Residue replacements in a minibinder against a Pseudomonas viridiflava LprI family protein

The target was a lysozyme inhibitor LprI family protein from Pseudomonas viridiflava, possibly a single domain of it.

Target sequence: MRKGRKNTADARLNDSYKKLIARAQRQYRSDARLGDEFKAKLKESQRAWLKLRDTNCPLEAFEIEVGQAAYLTTINNCVAGMSLERAAYLDKVLPDI

Starting binder: ESLVERVLKRLREIADDKDADDDDMMFLMYRGQNQEMLLELAEENPDASPSEIVAKLRAEYRKSAAA

Modelled complex:
């Protein structure tokens, strides 16, 4: 069977991340050092967010046994919510003028 | 330590690598919403190494990104 549609939250976050990189490249096109510094700080921030996601979502599922279907549903819903929130934030960083 | 736990540890190692590129970051963001696929791959490949499972996950991400 063909795999169903991807979770839209992961597509939104990846899209927001890619678009932000593109905005930074345009904004800093005449100053490559500043563009590189911005992208490095963005990557570091996103790395911290990944760690927050990976520790927070098991916390939300704390009282559910790992083998239960509700555990995966809770993890997936938590990840989706955090991802949509993060995408909205990244859309507002470095707005076009 | 189960294969799933070892794969999650390997994914964390990639995430903590300061040399991770933007494709690695996007793969890791994608992986967070595909826990079911991790479980399926581990079940289907009980003798696989964690690196082999990560490679399969990355291949699936690339298929999804191309679609």
């Amino acid at each position: 069977m063909r795999k169903g549609r991807k979770n839209t939250a992961d597509a939104r976050l990846n899209d927001s991340y890619k678009k932000l990189i593109a905005r930074a490249q345009r904004q800093y096109r005449s100053d490559a050092r500043l563009g590189d510094e911005f992208k490095a700080k963005l990557k570091e921030s996103q790395r911290a967010w990944l760690k927050l996601r990976d520790t927070n979502c098991p916390l939300e599922a704390f009282e559910i046994e790992v083998g239960q279907a509700a555990y995966l549903t809770t993890i997936n819903n938590c990840v989706a919510g955090m991802s949509l929130e993060r995408a909205a934030y990244l859309d507002k960083v470095l707005p076009d003028i | 330590e189960s294969l799933v736990e070892r794969v999650l540890k390997r994914l964390r190692e990639i995430a903590d690598d300061k040399d991770a590129d933007d494709d690695d970051m996007m793969f890791l963001m994608y992986r967070g919403q595909n826990q079911e696929m991790l479980l399926e791959l581990a079940e289907e490949n009980p003798d696989a190494s964690p690196s082999e499972i990560v490679a399969k996950l990355r291949a699936e991400y690339r298929k999804s990104a191309a679609a």

All structures and binding outcomes here were predicted by computation, and none was measured.

The first trial was Arg12Gln/Gly32Met/Gln33Phe, which worsened predicted binding. In the binder's first helix, Arg12 had formed a salt bridge with target Asp54 and a hydrogen bond to the Leu50 backbone; the shorter, neutral glutamine kept neither. In the third helix, Met32 leaned on target Arg53, and Phe33 traded hydrogen bonds to target Asp10 and Ser83 for wider packing. That packing apparently did not repay the polar losses. The starting design remained the parent, the best design so far and the base for the next trial.

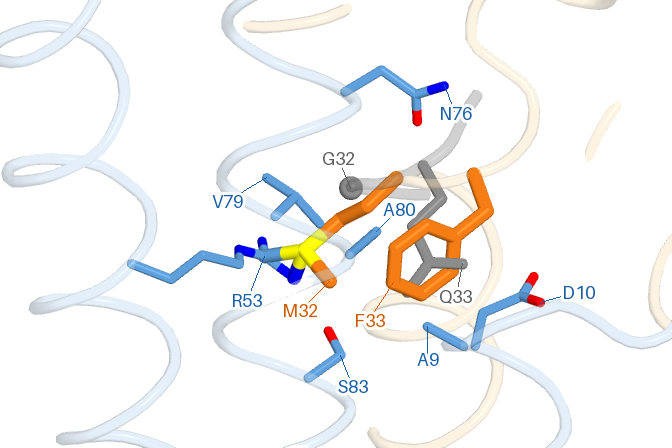
Gln33Phe and Gly32Met near target Asp10, Arg53, Val79 and Ser83, with old side chains gray, new ones orange and target residues blue. The close-ups each come from a single predicted structure, whose polar contacts are dashed; the text follows the consensus of the predictions, so the two can differ.

Asp16Gln/Lys18Phe was examined next, and predicted binding was greatly diminished. Binder Asp16, in the first helix, and Lys18, in the following loop, had only brushed target Arg47. The variant could not be placed reliably on the target, a result those faint contacts did not explain.

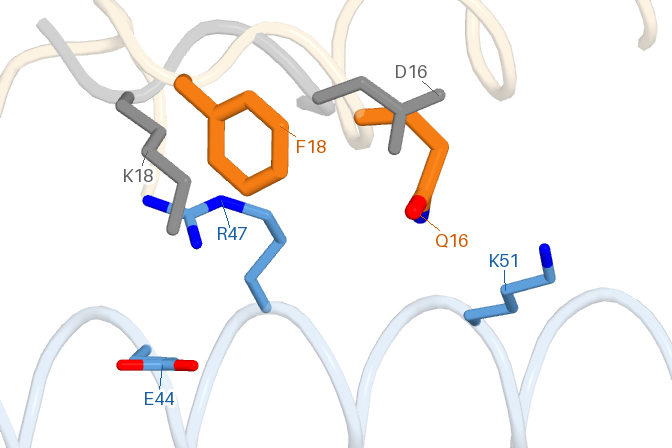
Asp16Gln and Lys18Phe near target Glu44, Arg47 and Lys51.

Ala15Leu/Tyr30His against the parent was predicted to be weaker. Leucine reached from the binder's first helix to target Arg47, Leu50 and Lys51, while His30, in the loop after the second helix, still touched target Asp10. Elsewhere, binder Asp22 and Gln33 lost hydrogen bonds to target Tyr17 and Asp10, which may have outweighed the gains. The parent stayed.

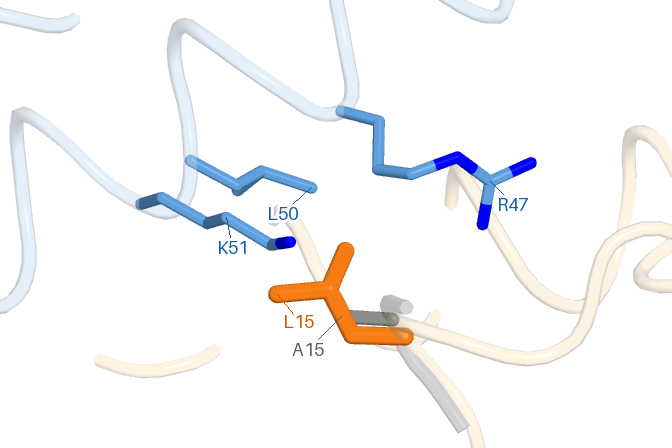
Ala15Leu beside target Arg47, Leu50 and Lys51.

Ala15Glu/Tyr30Asn/Gly32Tyr lowered the predicted affinity. Binder Glu15 made hydrogen bonds with target Arg47 and Lys51 but brought its negative charge close to Asp54, a likely penalty. Asn30 stayed against target Asp10, and the bulky Tyr32 merely grazed Asn76. Binder Met26 also lost its backbone hydrogen bond to target Asn14. The variant was dropped.

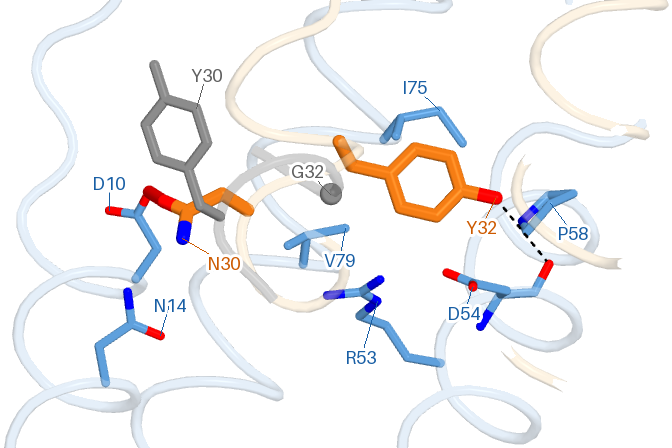
Gly32Tyr and Tyr30Asn near target Asp10, Asn14, Arg53 and Val79.

With Arg12Trp/Ala20Thr/Met29Leu, modelled binding was sharply reduced, and no dependable complex emerged. Tryptophan could not replace binder Arg12's salt bridge. Loop residue Ala20 had bonded to target Lys43 through its backbone, and Met29, in the second helix, had lain against target Leu13, Tyr17 and Gln46, where branched leucine might fit poorly. Any of these could have been responsible, and none was kept.

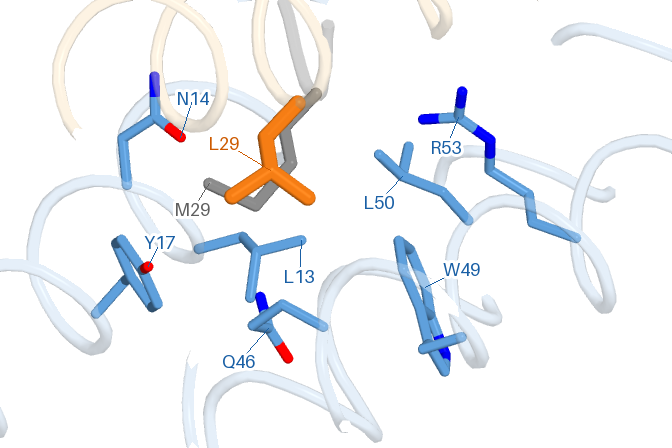
Met29Leu among target Leu13, Tyr17, Gln46 and Arg53.

Compared with the parent, Arg12Gln/Lys18Glu/Met37Leu was weaker in the prediction. Binder Gln12 made no lasting contact, Glu18 skimmed target Arg47 much as lysine had, and position 37 stayed off the interface. Losing the arginine's hold on target Leu50, Lys51 and Asp54 seemed the likeliest cause. The parent was unchanged.

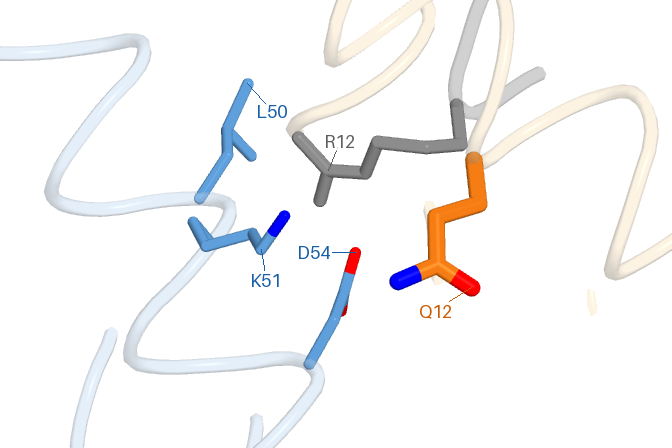
Arg12Gln near target Leu50, Lys51 and Asp54.

Met26Phe/Met29Gln improved predicted binding. Both replacements lay in the binder's second helix. Phe26 kept methionine's contacts with target Asn14, Tyr17 and Lys18, now with a rigid ring. Gln29 preserved the packing against target Leu13, Tyr17 and Gln46 and added hydrogen bonds to Asn14 and Gln46, although the backbone bond to Arg53 went. An amide of about methionine's length plausibly suited this partly polar site, but the two effects were not separated. This variant became the parent.

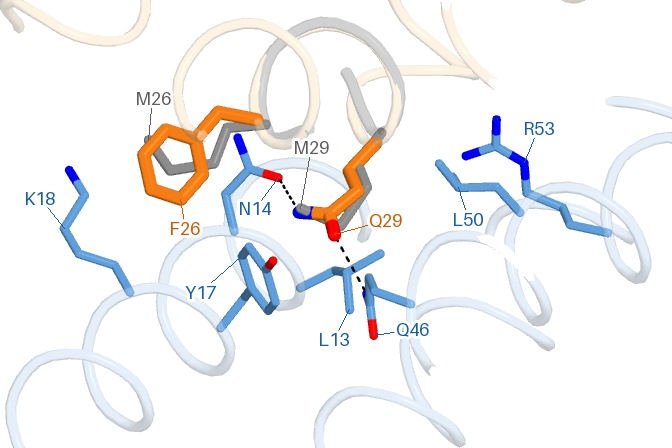
Met29Gln and Met26Phe against target Leu13, Asn14, Tyr17, Lys18 and Gln46.

The next trial examined Ile14Met/Ala15Ile/Arg31Gly, and predicted binding was greatly enhanced. Binder position 14 stayed clear of the target, while Ile15 added nonpolar contact with target Arg47 and Leu50. At the start of the binder's third helix, Arg31 had paired with target Asp54 but sat near the like-charged Arg53. Glycine removed both interactions and made a backbone hydrogen bond to target Asp10, perhaps because the chain could now approach more closely. Binder Asp16 gained a salt bridge to target Lys51, and Arg12 lost its own to Asp54. All three replacements passed together into the new parent.

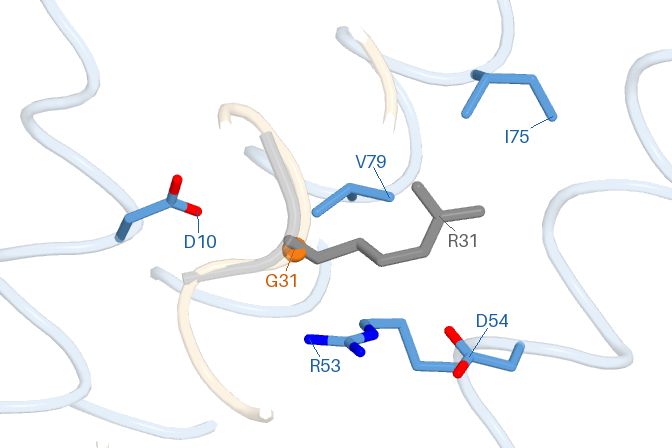
Arg31Gly near target Asp10, Arg53, Asp54 and Val79.

Set against this parent, Ile15Met/Asp16Ala/Gln33Leu was predicted to be far weaker. Binder Met15 shifted its packing from target Arg47 toward Asp54, and Ala16 could not pair with Lys51. Leu33 abandoned glutamine's hydrogen bonds to target Asn7 and Asp10 for contact with Arg53 and Val79. Binder Gly32 also lost a backbone bond to target Asp10, suggesting that the third helix had loosened. Nothing was carried forward.

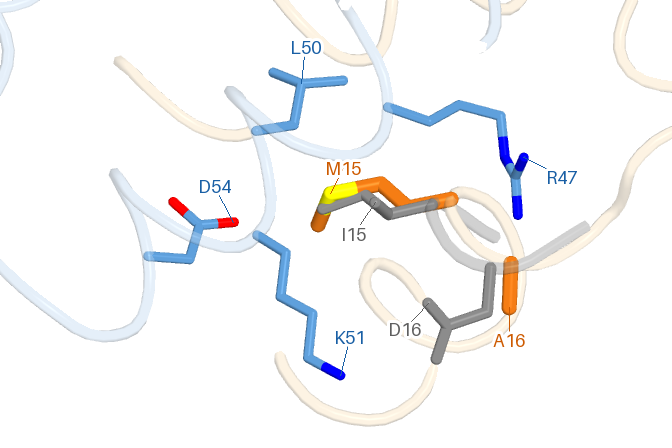
Ile15Met and Asp16Ala near target Arg47, Leu50, Lys51 and Asp54.

Ala20Gln/Tyr30Phe/Gln35Glu greatly worsened predicted binding. Binder Gln20 kept the backbone bond to target Lys43. Tyr30 had rested against target Asp10, Ala11 and Asn14, but phenylalanine only grazed Asp10, so the hydroxyl may have helped seat the ring. In the third helix, Glu35 drew back from target Ile75, a nonpolar neighbour ill suited to a charge. The parent was retained.

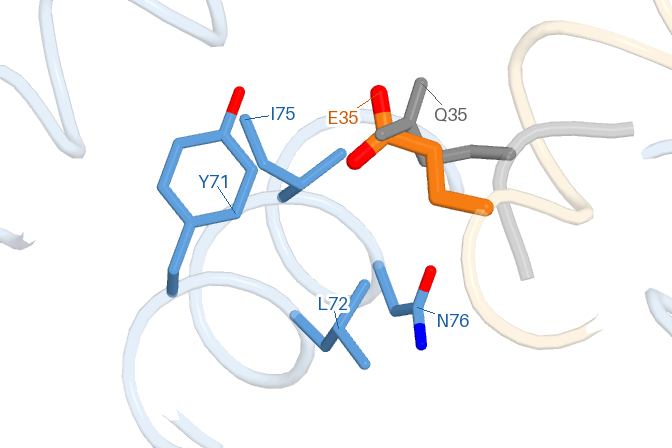
Gln35Glu near target Tyr71, Leu72, Ile75 and Asn76.

When Ile15Glu/Gly31Asn was examined, computed binding fell steeply. Binder Glu15 again sat close to the negative charge of target Asp54, and Asn31 lost glycine's bond to Asp10. The binder shifted on the target, with Phe26 giving up its hold on target Asn14 and Lys18. Charge repulsion and a side chain at position 31 could both have contributed. The variant was discarded.

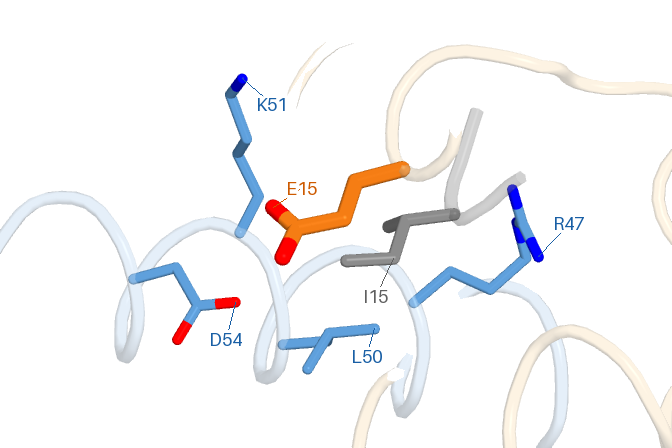
Ile15Glu beside target Arg47, Leu50, Lys51 and Asp54.

Gly32Gln/Glu40Asp, relative to the parent, was far weaker in the prediction and found no convincing placement. Farther along the binder's third helix, Glu40 had scarcely reached target Lys3, whereas the Gly32 backbone had bonded to Asp10. Crowding at that close approach was the more plausible cause. Neither replacement was kept.

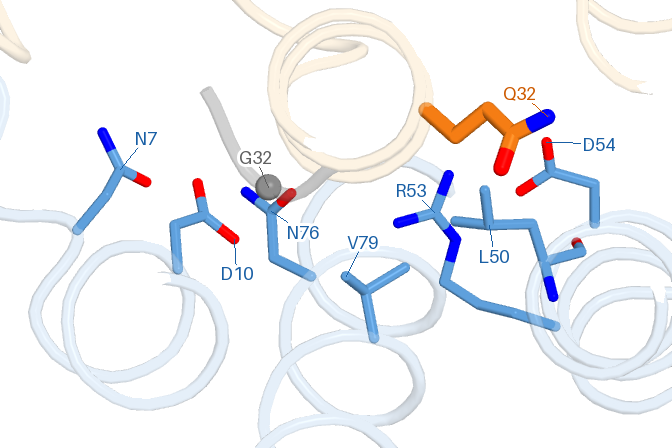
Gly32Gln near target Asn7, Asp10, Arg53 and Val79, with the variant laid onto the parent's pose.

Met25Ala/Phe26Tyr/Tyr30Phe cut predicted binding severely, leaving the binder's position uncertain. Alanine removed most of a second-helix side chain that had spanned target Lys43, Gln46 and Arg47. The other replacements added a hydroxyl to the ring beside target Tyr17 and took one from the ring beside Asp10. The lost methionine packing was a reasonable suspect, though not isolated. The parent stood.

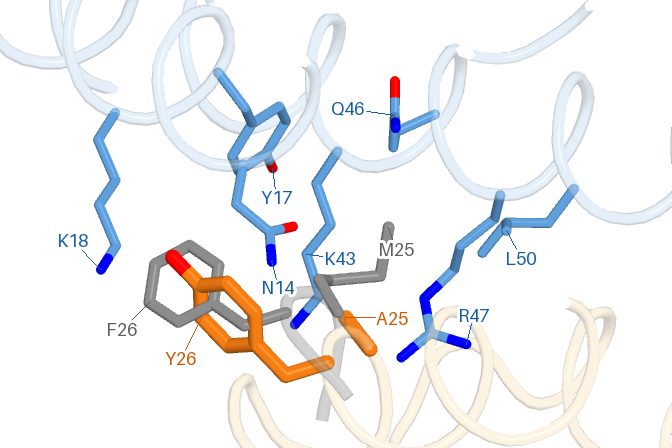
Phe26Tyr and Met25Ala near target Asn14, Tyr17, Lys18, Lys43, Gln46 and Arg47.

Tyr30His/Gln33Leu/Gln35Val came next, and expected binding was much diminished. Binder His30 gained a backbone bond to target Lys6 but left Ala11 and Asn14. Leu33 moved from target Asn7 and Asp10 to Asp54, Ile75 and Val79, and Val35 settled against Tyr71 and Leu72. Both binder glycines, 31 and 32, lost their bonds to target Asp10. Nonpolar contact again seemed a poor substitute for this network, and the variant was dropped.

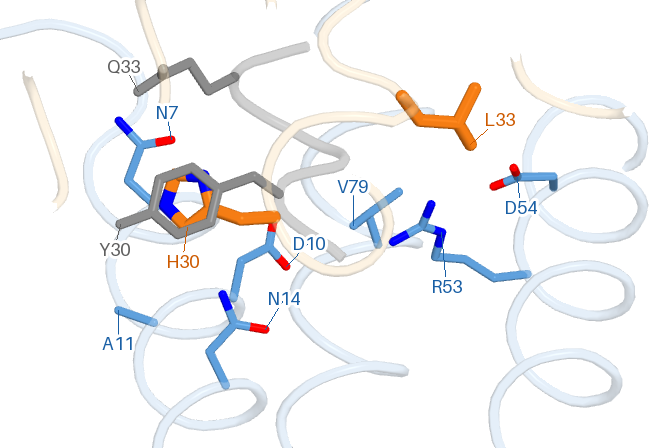
Gln33Leu and Tyr30His near target Asn7, Asp10, Asp54 and Val79, with the parent laid onto the new pose.

Against the parent, Tyr30Pro/Glu36Asp was modelled as far weaker, with no trustworthy docking. Proline removed binder Tyr30's aromatic ring and constrained the backbone just before the glycines, which may have distorted the turn. Aspartate shortened a third-helix side chain that had touched target Leu72. The parent stayed.

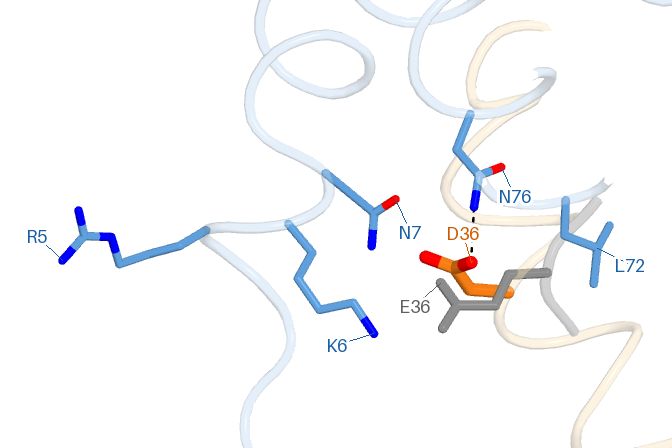
Glu36Asp near target Arg5, Lys6, Asn7, Leu72 and Asn76.

Ile15Leu/Tyr30Ser worsened predicted binding. Binder Leu15 lay against target Leu50 and Lys51 instead of Arg47 and Leu50, and neighbouring Asp16 lost its backbone bond to Arg47. Ser30 hydrogen-bonded to target Asn14 but no longer covered Ala11. Both changes of shape may have loosened the fit, and neither was adopted.

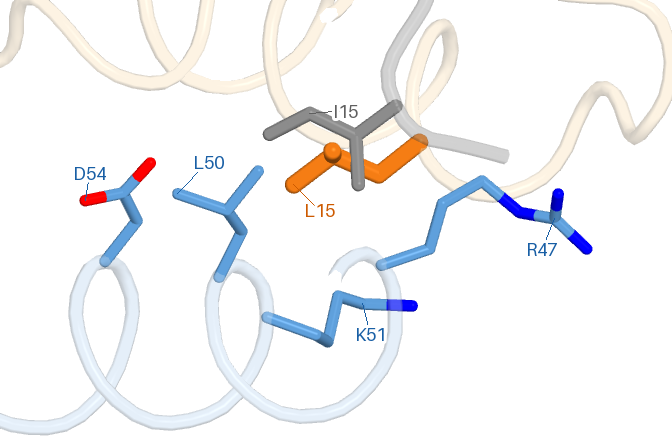
Ile15Leu beside target Arg47, Leu50, Lys51 and Asp54.

For Ile15Val/Leu28Gly/Glu36Asp, predicted binding was greatly reduced, and no reliable arrangement was found. Valine offered less surface to target Arg47 and Leu50, and aspartate less reach toward Leu72. Binder Leu28 had bonded to target Arg53 through its backbone; glycine could do likewise, but may have destabilized the second helix. The parent was retained.

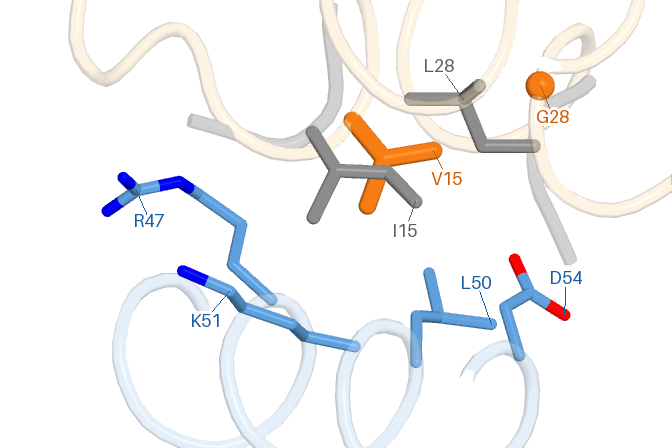
Ile15Val and Leu28Gly near target Arg47, Leu50, Lys51 and Asp54.

Ile15Met/Lys18Asn/Glu40Asp versus the parent came out far weaker in the prediction. Binder Asn18 gained a hydrogen bond to target Arg47, and Asp40 made no lasting contact. Met15 again slid from target Arg47 toward Asp54, while binder Asp16 lost its backbone bond to Arg47. The flexible methionine may have seated the first helix less well than isoleucine. The variant was set aside.

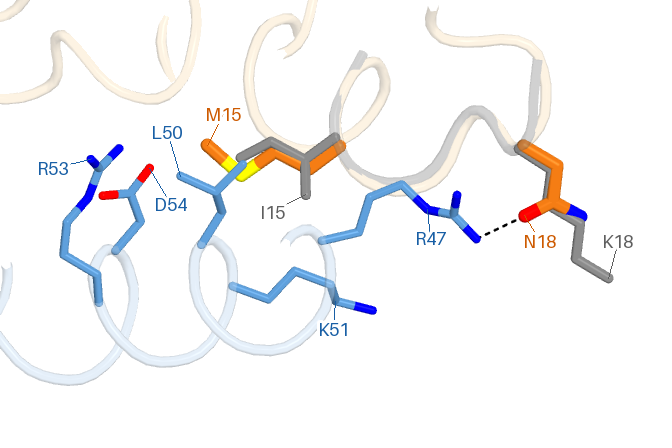
Ile15Met and Lys18Asn near target Arg47, Leu50, Lys51 and Asp54.

Asp16Asn/Glu36Met left predicted binding about the same. Binder Asn16 lost the salt bridge to target Lys51 but kept the backbone bond to Arg47. Met36 left target Leu72, and Ile15 no longer lay against Arg47. These side-chain contacts therefore appeared individually dispensable. With no clear gain, the parent stayed.

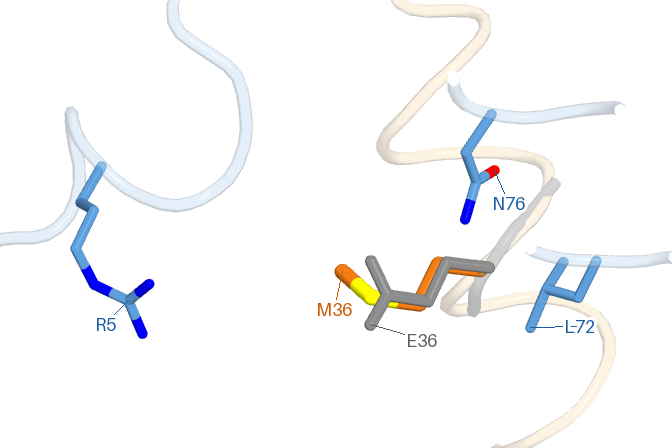
Glu36Met near target Arg5, Leu72 and Asn76.

The best design overall carried Ile14Met/Ala15Ile/Met26Phe/Met29Gln/Arg31Gly. It was predicted to bind far better than the starting design, through a confidently modelled interface.

Final binder: ESLVERVLKRLREMIDDKDADDDDMFFLQYGGQNQEMLLELAEENPDASPSEIVAKLRAEYRKSAAA

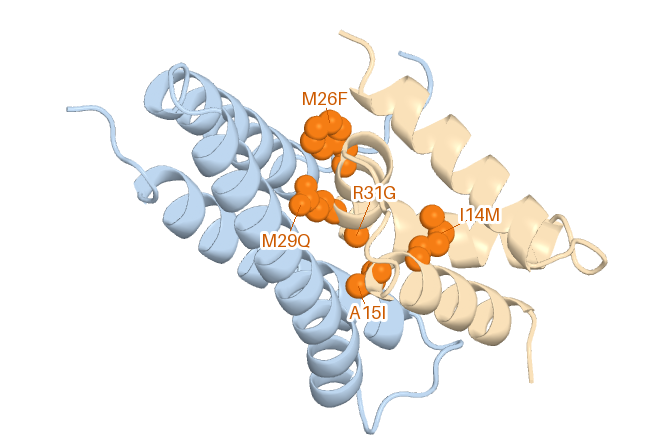
The whole final complex, with the target pale blue, the binder pale orange and side chains that differ from the start as orange spheres.

The predictions favored a binder whose second helix carried the central packing: a long Met25 across target Lys43, Gln46 and Arg47, an aromatic Phe26 against Asn14, Tyr17 and Lys18, and a Gln29 that both filled space and hydrogen-bonded to Asn14 and Gln46. On one side, they favored the branched, nonpolar Ile15 by target Leu50, with backbone bonds from binder positions 15 and 16 to Arg47; the charge at 16 seemed optional. On the other, they favored Tyr30 over target Asp10, Ala11 and Asn14, glycines at 31 and 32 that let the backbone reach Asp10, and a polar Gln33 bonding to Asn7 and Asp10.

The predictions disfavored an acid at binder position 15 near target Asp54, side chains at 31 or 32 once the glycine pair was in place, nonpolar residues at 33, and every tested substitute for Tyr30. Since each trial combined replacements, these preferences were inferences from groups of changes. Overall, the modelled target rewarded close backbone approach and well-placed hydrogen bonds more than added hydrophobic bulk.